Antibody Recognition of a Bacterial Pleckstrin Homology Domain: A Case Study in Side-Chain Swaps

The target was a bacterial Pleckstrin homology domain-containing protein, and the binder was an antibody Fv. Structures and outcomes alike were computed from modelled interfaces; no binding was measured. Binder residues carry the prefix H: or L: and are numbered sequentially along each chain; residues without a prefix belong to the target.

Target sequence: MALFGNAHTVDPASAQQEYARLLGPGERVHAAFLLIRDTILFTDRRLILVDKQGITGKKVEYHSIPYRSITHFAVETAGTFDLDAELKIWISGSPTPVQKTFTKGVDIYEVQAILTQFVAR

Starting design: VH: QVQLVQSGAEVKKPGASVKVSCKASGYTFTNDYINWVRQAPGQGLEWMGNIYPGYGITNYNEKFKNRVTMTRDTSTSTVYMELSSLRSEDTAVYYCARVRYLDNIYWGQGTLVTVSS VL: DIVMTQSPDSLAVSLGERATINCKSSQSLIFNPLFGMAVTWYQQKPGQPPKLLIYWGSKRASGVPDRFSGSGSGTDFTLTISSLQAEDVAVYYCQNNLYDEATFGGGTKVEIK

Structure prediction before any mutation:
Amino acid sequence: MALFGNAHTVDPASAQQEYARLLGPGERVHAAFLLIRDTILFTDRRLILVDKQGITGKKVEYHSIPYRSITHFAVETAGTFDLDAELKIWISGSPTPVQKTFTKGVDIYEVQAILTQFVAR
Amino acid sequence: QVQLVQSGAEVKKPGASVKVSCKASGYTFTNDYINWVRQAPGQGLEWMGNIYPGYGITNYNEKFKNRVTMTRDTSTSTVYMELSSLRSEDTAVYYCARVRYLDNIYWGQGTLVTVSS
Amino acid sequence: DIVMTQSPDSLAVSLGERATINCKSSQSLIFNPLFGMAVTWYQQKPGQPPKLLIYWGSKRASGVPDRFSGSGSGTDFTLTISSLQAEDVAVYYCQNNLYDEATFGGGTKVEIK
């Protein structure tokens, strides 16, 4: 459940510093969102899904998806603000979408706007 | 710079309604939630709910959801919190707060609402 | 709902001495371990809105002096003022930012002894 609206949205400068080792030369974080087990980074080059794995969360997967590889995406809400929203992203050559659930602390409309900015060019 | 300017103090009788305004400036009004938090005299802070002004999306604390209504006017960059069926325990300072990130919180100056017979 | 329990209710500390404020949550506030715990600390002076001090359990907000620090582990959180100054007299609140409703601790009033 969301607290104080955008509480799970992270300042891009803070995300830039935290994830500096993942980023290429000159790559800039545009936005970062915290999910229950995951973090989603939007950079000026790609979408990065940071997925904590296992019960302890010690394993971390960094899944990089170039924006050009995204064929389409869908945002689904439960019609209002009381429930979590769902993002589906289809990657070229993969029939099963990547699916992520966003809590109310994430502004799903900002997520959709960012995807539009980088994917629907 | 971000500013949130609230309407002035109000005195109400039990059973009445109050509508407090919060005018935002210094940022894109439609893109961030505005939260409402109240504080009774000598008491702590209590979250009442929020509104996303771009689409008018609201989330209410269950305690208040039958008595609170939050609205906005995008032409004046103003949000409103209306609390109905006022009781003496609703006497409090009411704050609006814009939260972009956890490190970036801006508060209004507060509006004292006094409910007395 | 997550209950946030602060202690003590009030605290008197001599100028230049350490002040320690505790906050305990009814559930773990570890949301994303890469950023920390979903605990926020505020300072509030009479007649003013709350002022942000610490976010993600330990990160200092812009303009907050180095004497303020936050720490904790899962359910137990501490705000420390390493050397109390006259301007630090205020009420301090912890806040849960993890779950459904923003829940605040009851507050700790800090005074000069």

In the starting model, the antibody gripped the target's N-terminal loop and the helix after it. F4 sat among H:N35, H:V37, H:W47, H:V99, L:Q95, L:A102 and L:F104. H:Y101 lay along T9 to P12, while L:F31 and L:F35 covered an apolar patch around L34. Each variant below was built on the parent, the best design so far.

1. The first variant paired H:N35→W in CDR-H1 with H:L102→I in CDR-H3. It was inferior by the score, and the parent stayed as it was. H:N35 had rested on F4 and H:L102 on A7; the variant had no reliably modelled pose, so its new contacts are unknown. Tryptophan is much larger than asparagine and may have crowded F4, but the two swaps were not separated.

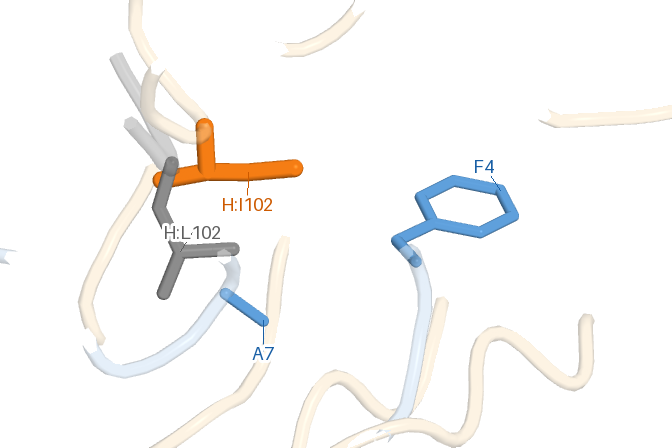
H:L102→I laid onto the starting design's pose, with the old side chain gray, the new one orange, and target residues F4 and A7 blue. Throughout, dashed lines are the polar contacts of just the one model drawn; the text counts only contacts that most of the models share.

2. Three light-chain swaps came together: L:F31→R and L:F35→L in CDR-L1, and L:L98→R in CDR-L3. The variant was predicted to destabilize the complex and was not adopted. L:F31 had covered H8, L34, L35 and I36, L:F35 had covered V10, E18, Y19 and L34, and L:L98 had only grazed M1 and H8. No dependable pose emerged. One plausible reason is that arginine brought charge to a largely apolar surface.

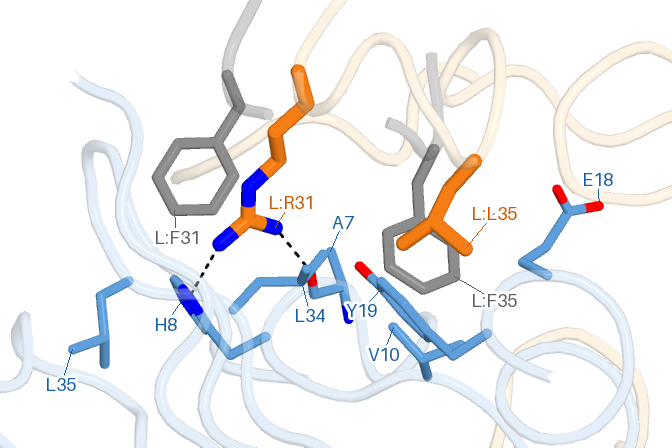
L:F31→R and L:F35→L, with target residues A7, H8, V10, E18, Y19, L34 and L35.

3. Next, H:I57→A in CDR-H2 was combined with H:V99→G in CDR-H3. By the score this variant was inferior, leaving the parent unchanged. H:I57 had packed against F81 and H:V99 against F4. The model could not place the variant with confidence, but both swaps removed apolar bulk, which probably weakened the packing.

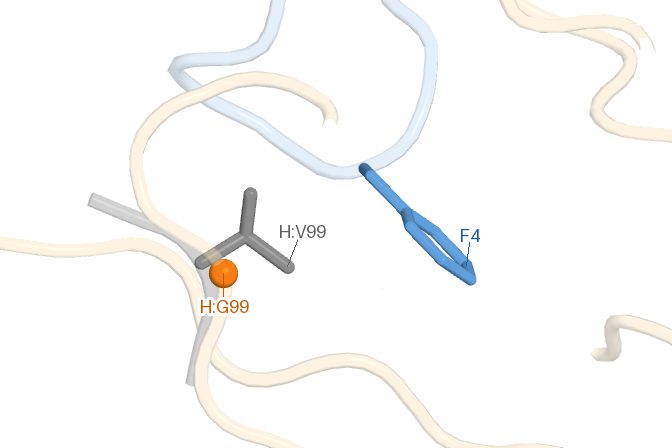
H:V99→G laid onto the earlier design's pose, with target residue F4.

4. This variant joined H:N35→Y in CDR-H1 to L:L34→P in CDR-L1. It was predicted to destabilize the complex, so neither swap was kept. In the parent, H:N35 met F4 and L:L34 met Y19; the variant's pose was too uncertain to show what replaced them. Tyrosine, like the tryptophan tried earlier at H:35, is far bulkier than asparagine and may have fitted poorly, though the proline could equally be to blame.

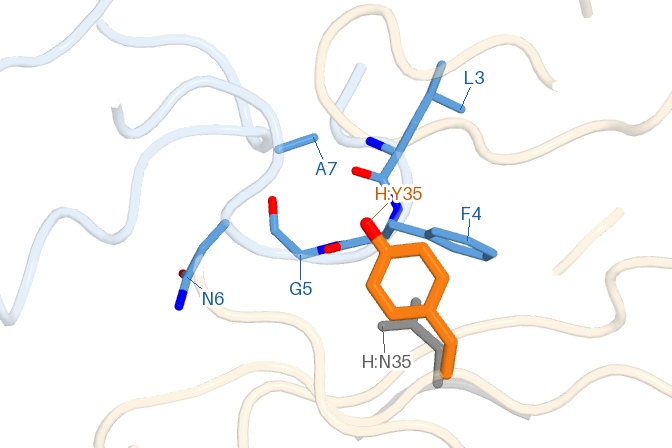
H:N35→Y laid onto the earlier design's pose, with target residues L3, F4, G5, N6 and A7.

5. Here H:I57→F in CDR-H2 accompanied L:F31→L in CDR-L1. The variant was superior by a large margin in the score, and both swaps passed into a new parent. H:F57 packed on Y109 instead of F81, and L:L31 touched A7, H8 and L34. L:F35 gained S14, and L:N97 gained a backbone-to-backbone hydrogen bond with A7, while H:Y52 lost D107 and H:Y55 lost Y109. Both new side chains stayed apolar, which probably suited their surroundings, but the contacts do not explain so large a gain.

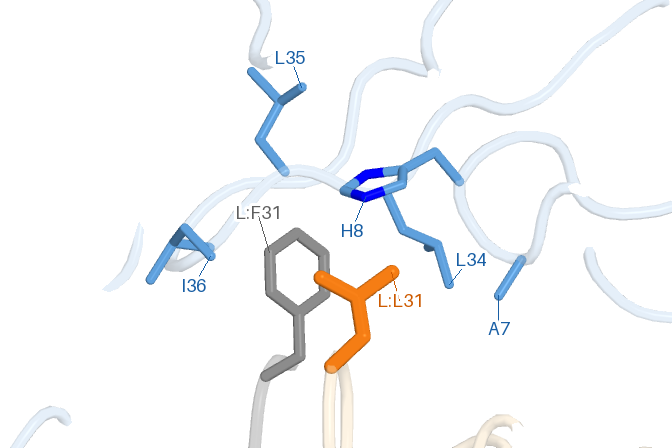
L:F31→L, with target residues A7, H8, L34, L35 and I36.

6. Three swaps were made: H:N31→S in CDR-H1, with L:N32→H and L:A38→H in CDR-L1. The variant was predicted to destabilize the complex strongly, and the parent was retained. H:N31 had no steady target contact, L:N32 packed on L34, and L:A38 only brushed A7. The new pose was unreliable. Histidine is much larger than alanine, so crowding at L:38 is a possible cause, not an isolated one.

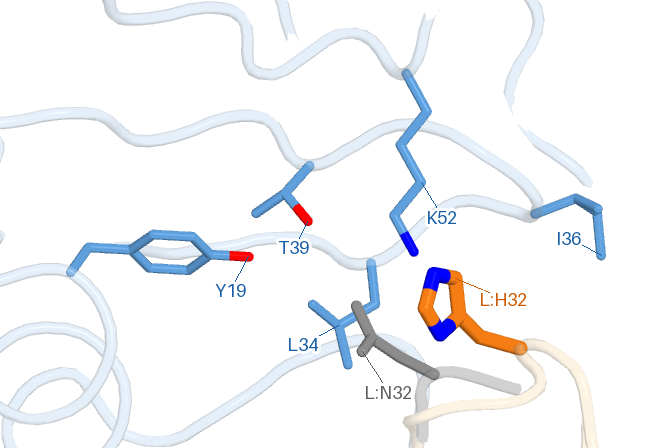
L:N32→H laid onto the earlier design's pose, with target residues Y19, L34, I36, T39 and K52.

7. L:N32→H was then paired with L:L34→D, both in CDR-L1. The result was inferior by the score, and neither swap was carried forward. L:H32 kept L34 and added contacts with D38 and T39, including hydrogen bonds. L:D34 replaced apolar packing on Y19 with a hydrogen bond to it and gained a salt bridge with K52, yet it also sat close to E18. Repulsion between those two negative charges may have outweighed the gains.

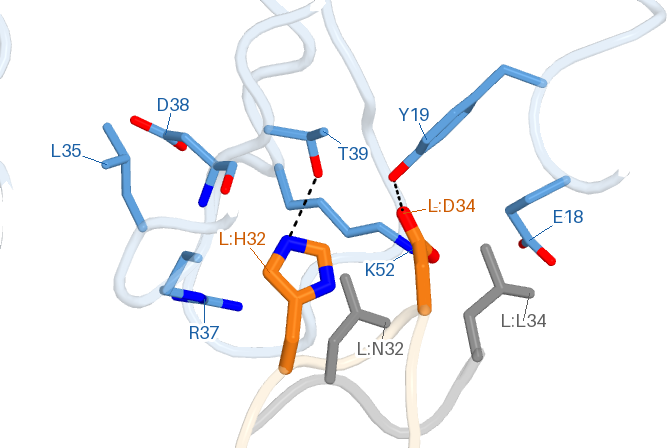
L:N32→H and L:L34→D, with target residues E18, Y19, L35, R37, D38, T39 and K52.

8. This variant combined H:N31→S in CDR-H1, L:N32→H in CDR-L1 and L:E101→P in CDR-L3. It was predicted to stabilize the complex, and all three swaps entered the new parent. H:S31 still made no steady contact, L:H32 packed on L34 and hydrogen-bonded to T39, and L:P101 grazed A2. Elsewhere, H:Y33 and H:N50 gained hydrogen bonds to the backbone of M1, while H:R100 lost its salt bridge with E110. Histidine can offer both ring surface and polarity, which may suit L34 beside T39, but no single swap can claim the gain.

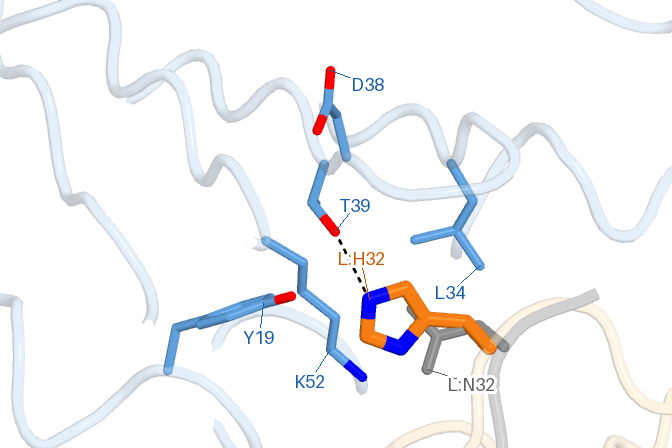
L:N32→H, with target residues Y19, L34, D38, T39 and K52.

9. Three aromatic residues were introduced: H:N59→Y in CDR-H2, H:D103→W in CDR-H3 and L:L98→Y in CDR-L3. The variant was far inferior by the score, and the parent stood. H:N59 had hydrogen-bonded to the backbone of M1 and packed on M1 and A2, H:D103 had lain against D11 despite their like charges, and L:L98 had lightly touched L3, A7 and H8. No trustworthy pose was found. The added bulk probably disturbed a close fit, although which residue did so is unknown.

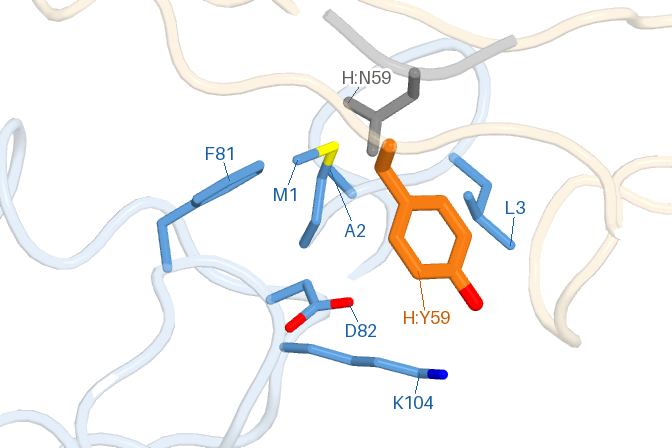
H:N59→Y, with target residues M1, A2, L3, F81, D82 and K104.

10. L:L31→F, restoring the starting residue in CDR-L1, was joined by L:N97→L in CDR-L3. The pair was predicted to destabilize the complex and was dropped. L:F31 held L34 but exchanged A7 and H8 for M1. L:N97 had hydrogen-bonded to the backbone of F4 and, backbone to backbone, with A7; L:L97 packed on F4 and paired with A2 instead. Leucine's side chain cannot hydrogen-bond, a likely cost at this position.

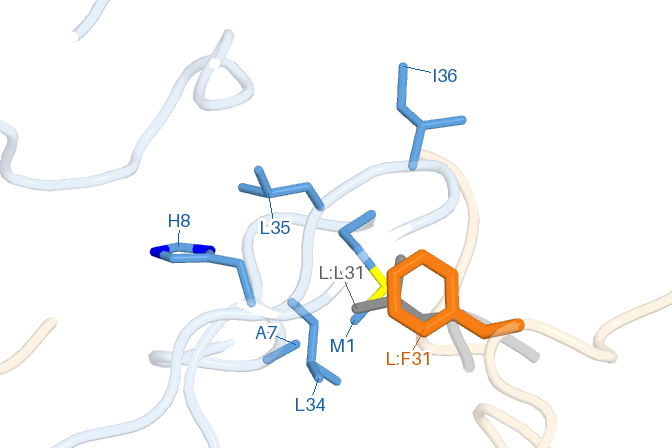
L:L31→F, with target residues M1, A7, H8, L34, L35 and I36.

11. Two CDR-H3 swaps followed, H:V99→T and H:L102→F. This variant was far inferior by the score, so the parent did not change. H:V99 had packed on F4 and G5, and H:L102 on G5, N6 and A7. The variant could not be placed reliably. Threonine is close to valine in size but more polar, perhaps a drawback against F4; the larger phenylalanine may also have contributed.

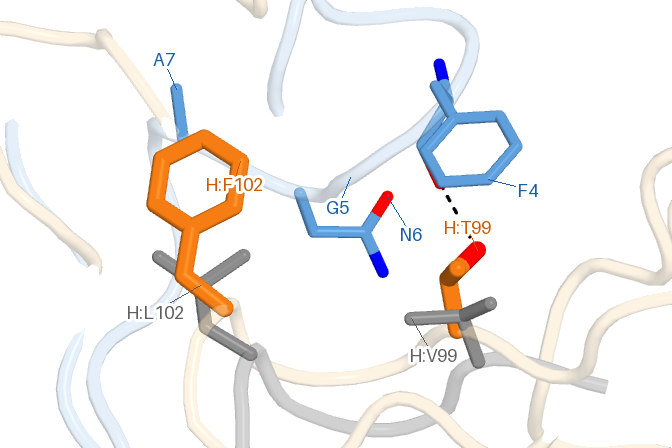
H:L102→F and H:V99→T, with target residues F4, G5, N6 and A7.

12. H:V99→A in CDR-H3 was tested with L:N97→L in CDR-L3. The combination was predicted to destabilize the complex markedly, and the parent was kept. H:A99 made only faint contact with F4, G5 and N6, while L:L97 packed on F4 but lost both hydrogen bonds made by L:N97. H:R100 regained its salt bridge with E110, yet H:Y33 and H:N50 lost the backbone of M1. Alanine's smaller apolar surface probably weakened the packing on F4.

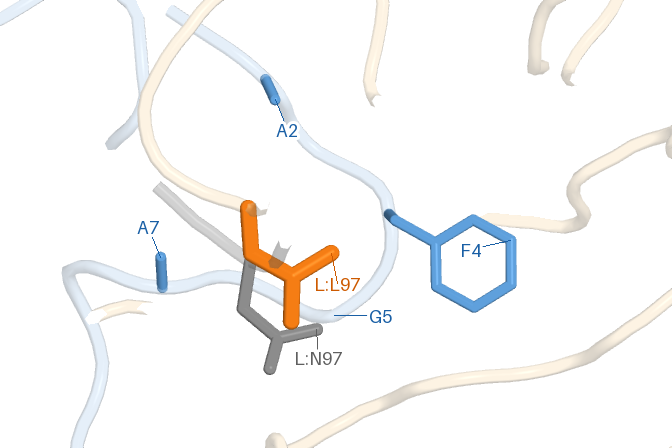
L:N97→L, with target residues A2, F4, G5 and A7.

13. The next variant carried H:Y101→V in CDR-H3 and L:L31→N in CDR-L1. It proved far inferior by the score, and neither swap was retained. H:Y101 had spanned T9, V10, D11 and P12, and L:L31 had packed on A7, H8 and L34. The new contacts could not be modelled with confidence. Valine is too small to replace tyrosine's broad surface, a probable loss, while asparagine made L:31 polar.

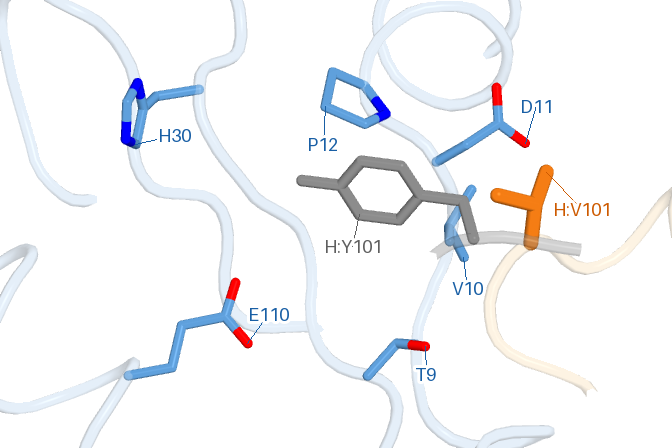
H:Y101→V, with target residues T9, V10, D11, P12, H30 and E110.

14. H:Y52→D in CDR-H2 came with H:L102→M in CDR-H3. The variant was predicted to destabilize the complex strongly, leaving the parent in place. Position H:52 had no steady contact before or after, and H:M102 kept G5 and A7 but lost N6. H:W47 also lost A2, and H:N50 lost its hydrogen bonds to the backbones of M1 and L3. These losses fit the direction of the result, but the contacts do not show which swap caused them.

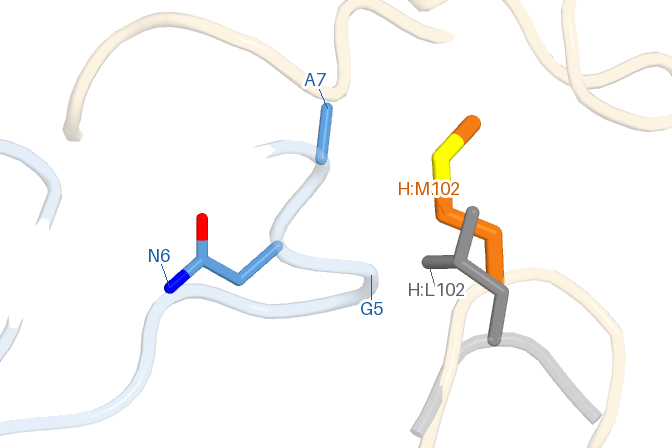
H:L102→M, with target residues G5, N6 and A7.

15. H:F57→L in CDR-H2 was paired with L:K59→R in CDR-L2. The variant was superior by the score, and both swaps were adopted. H:L57 packed on Y109, where H:F57 had been on F81. L:R59 kept the hydrogen bond to S14 and added a salt bridge with E18, while H:N59 lost its hydrogen bond to the backbone of M1. The opposite charges of arginine and E18 probably helped, though the contribution of H:L57 was not isolated.

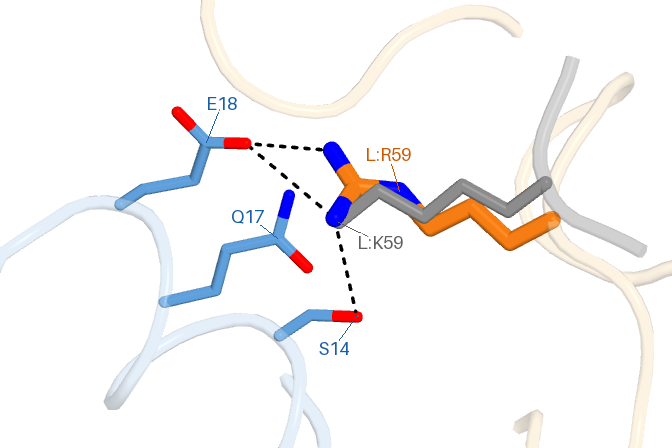
L:K59→R, with target residues S14, Q17 and E18.

The last variant was the best overall. It differed from the starting design by H:N31→S, H:I57→L, L:F31→L, L:N32→H, L:K59→R and L:E101→P, and was predicted to bind far better, with moderate confidence in its modelled interface.

Final design: VH: QVQLVQSGAEVKKPGASVKVSCKASGYTFTSDYINWVRQAPGQGLEWMGNIYPGYGLTNYNEKFKNRVTMTRDTSTSTVYMELSSLRSEDTAVYYCARVRYLDNIYWGQGTLVTVSS VL: DIVMTQSPDSLAVSLGERATINCKSSQSLILHPLFGMAVTWYQQKPGQPPKLLIYWGSRRASGVPDRFSGSGSGTDFTLTISSLQAEDVAVYYCQNNLYDPATFGGGTKVEIK

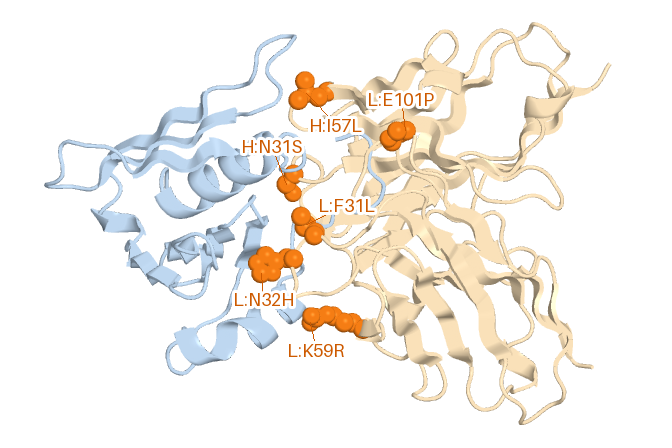
The whole final complex, with the target pale blue, the binder pale orange, and side chains that differ from the start shown as orange spheres.

What this target wants from a binder, as far as the predictions go, is a snug apolar enclosure for F4 and the loop around it. They favor valine at H:99, since glycine, alanine and threonine all appeared in losing variants, and leucine at H:102, where isoleucine, phenylalanine and methionine fared no better. H:N35 is best left compact, and H:Y101 broad and aromatic. Each of these swaps had a companion, so the lessons are provisional.

Around the loop, the predictions favor a polar side chain at L:97 that can hydrogen-bond to the backbone of F4; leucine there lost twice. Near L34, leucine at L:31 and histidine at L:32 appear in the best design, though histidine also occurred in losing combinations. L:L34 is better kept apolar than made acidic beside E18, whereas a positive charge at L:59 suits E18. At H:57 a sizeable apolar residue seems preferable to alanine. The main things to avoid are lost apolar bulk against F4, oversized residues in close-fitting positions, and negative charge facing the target's acidic residues.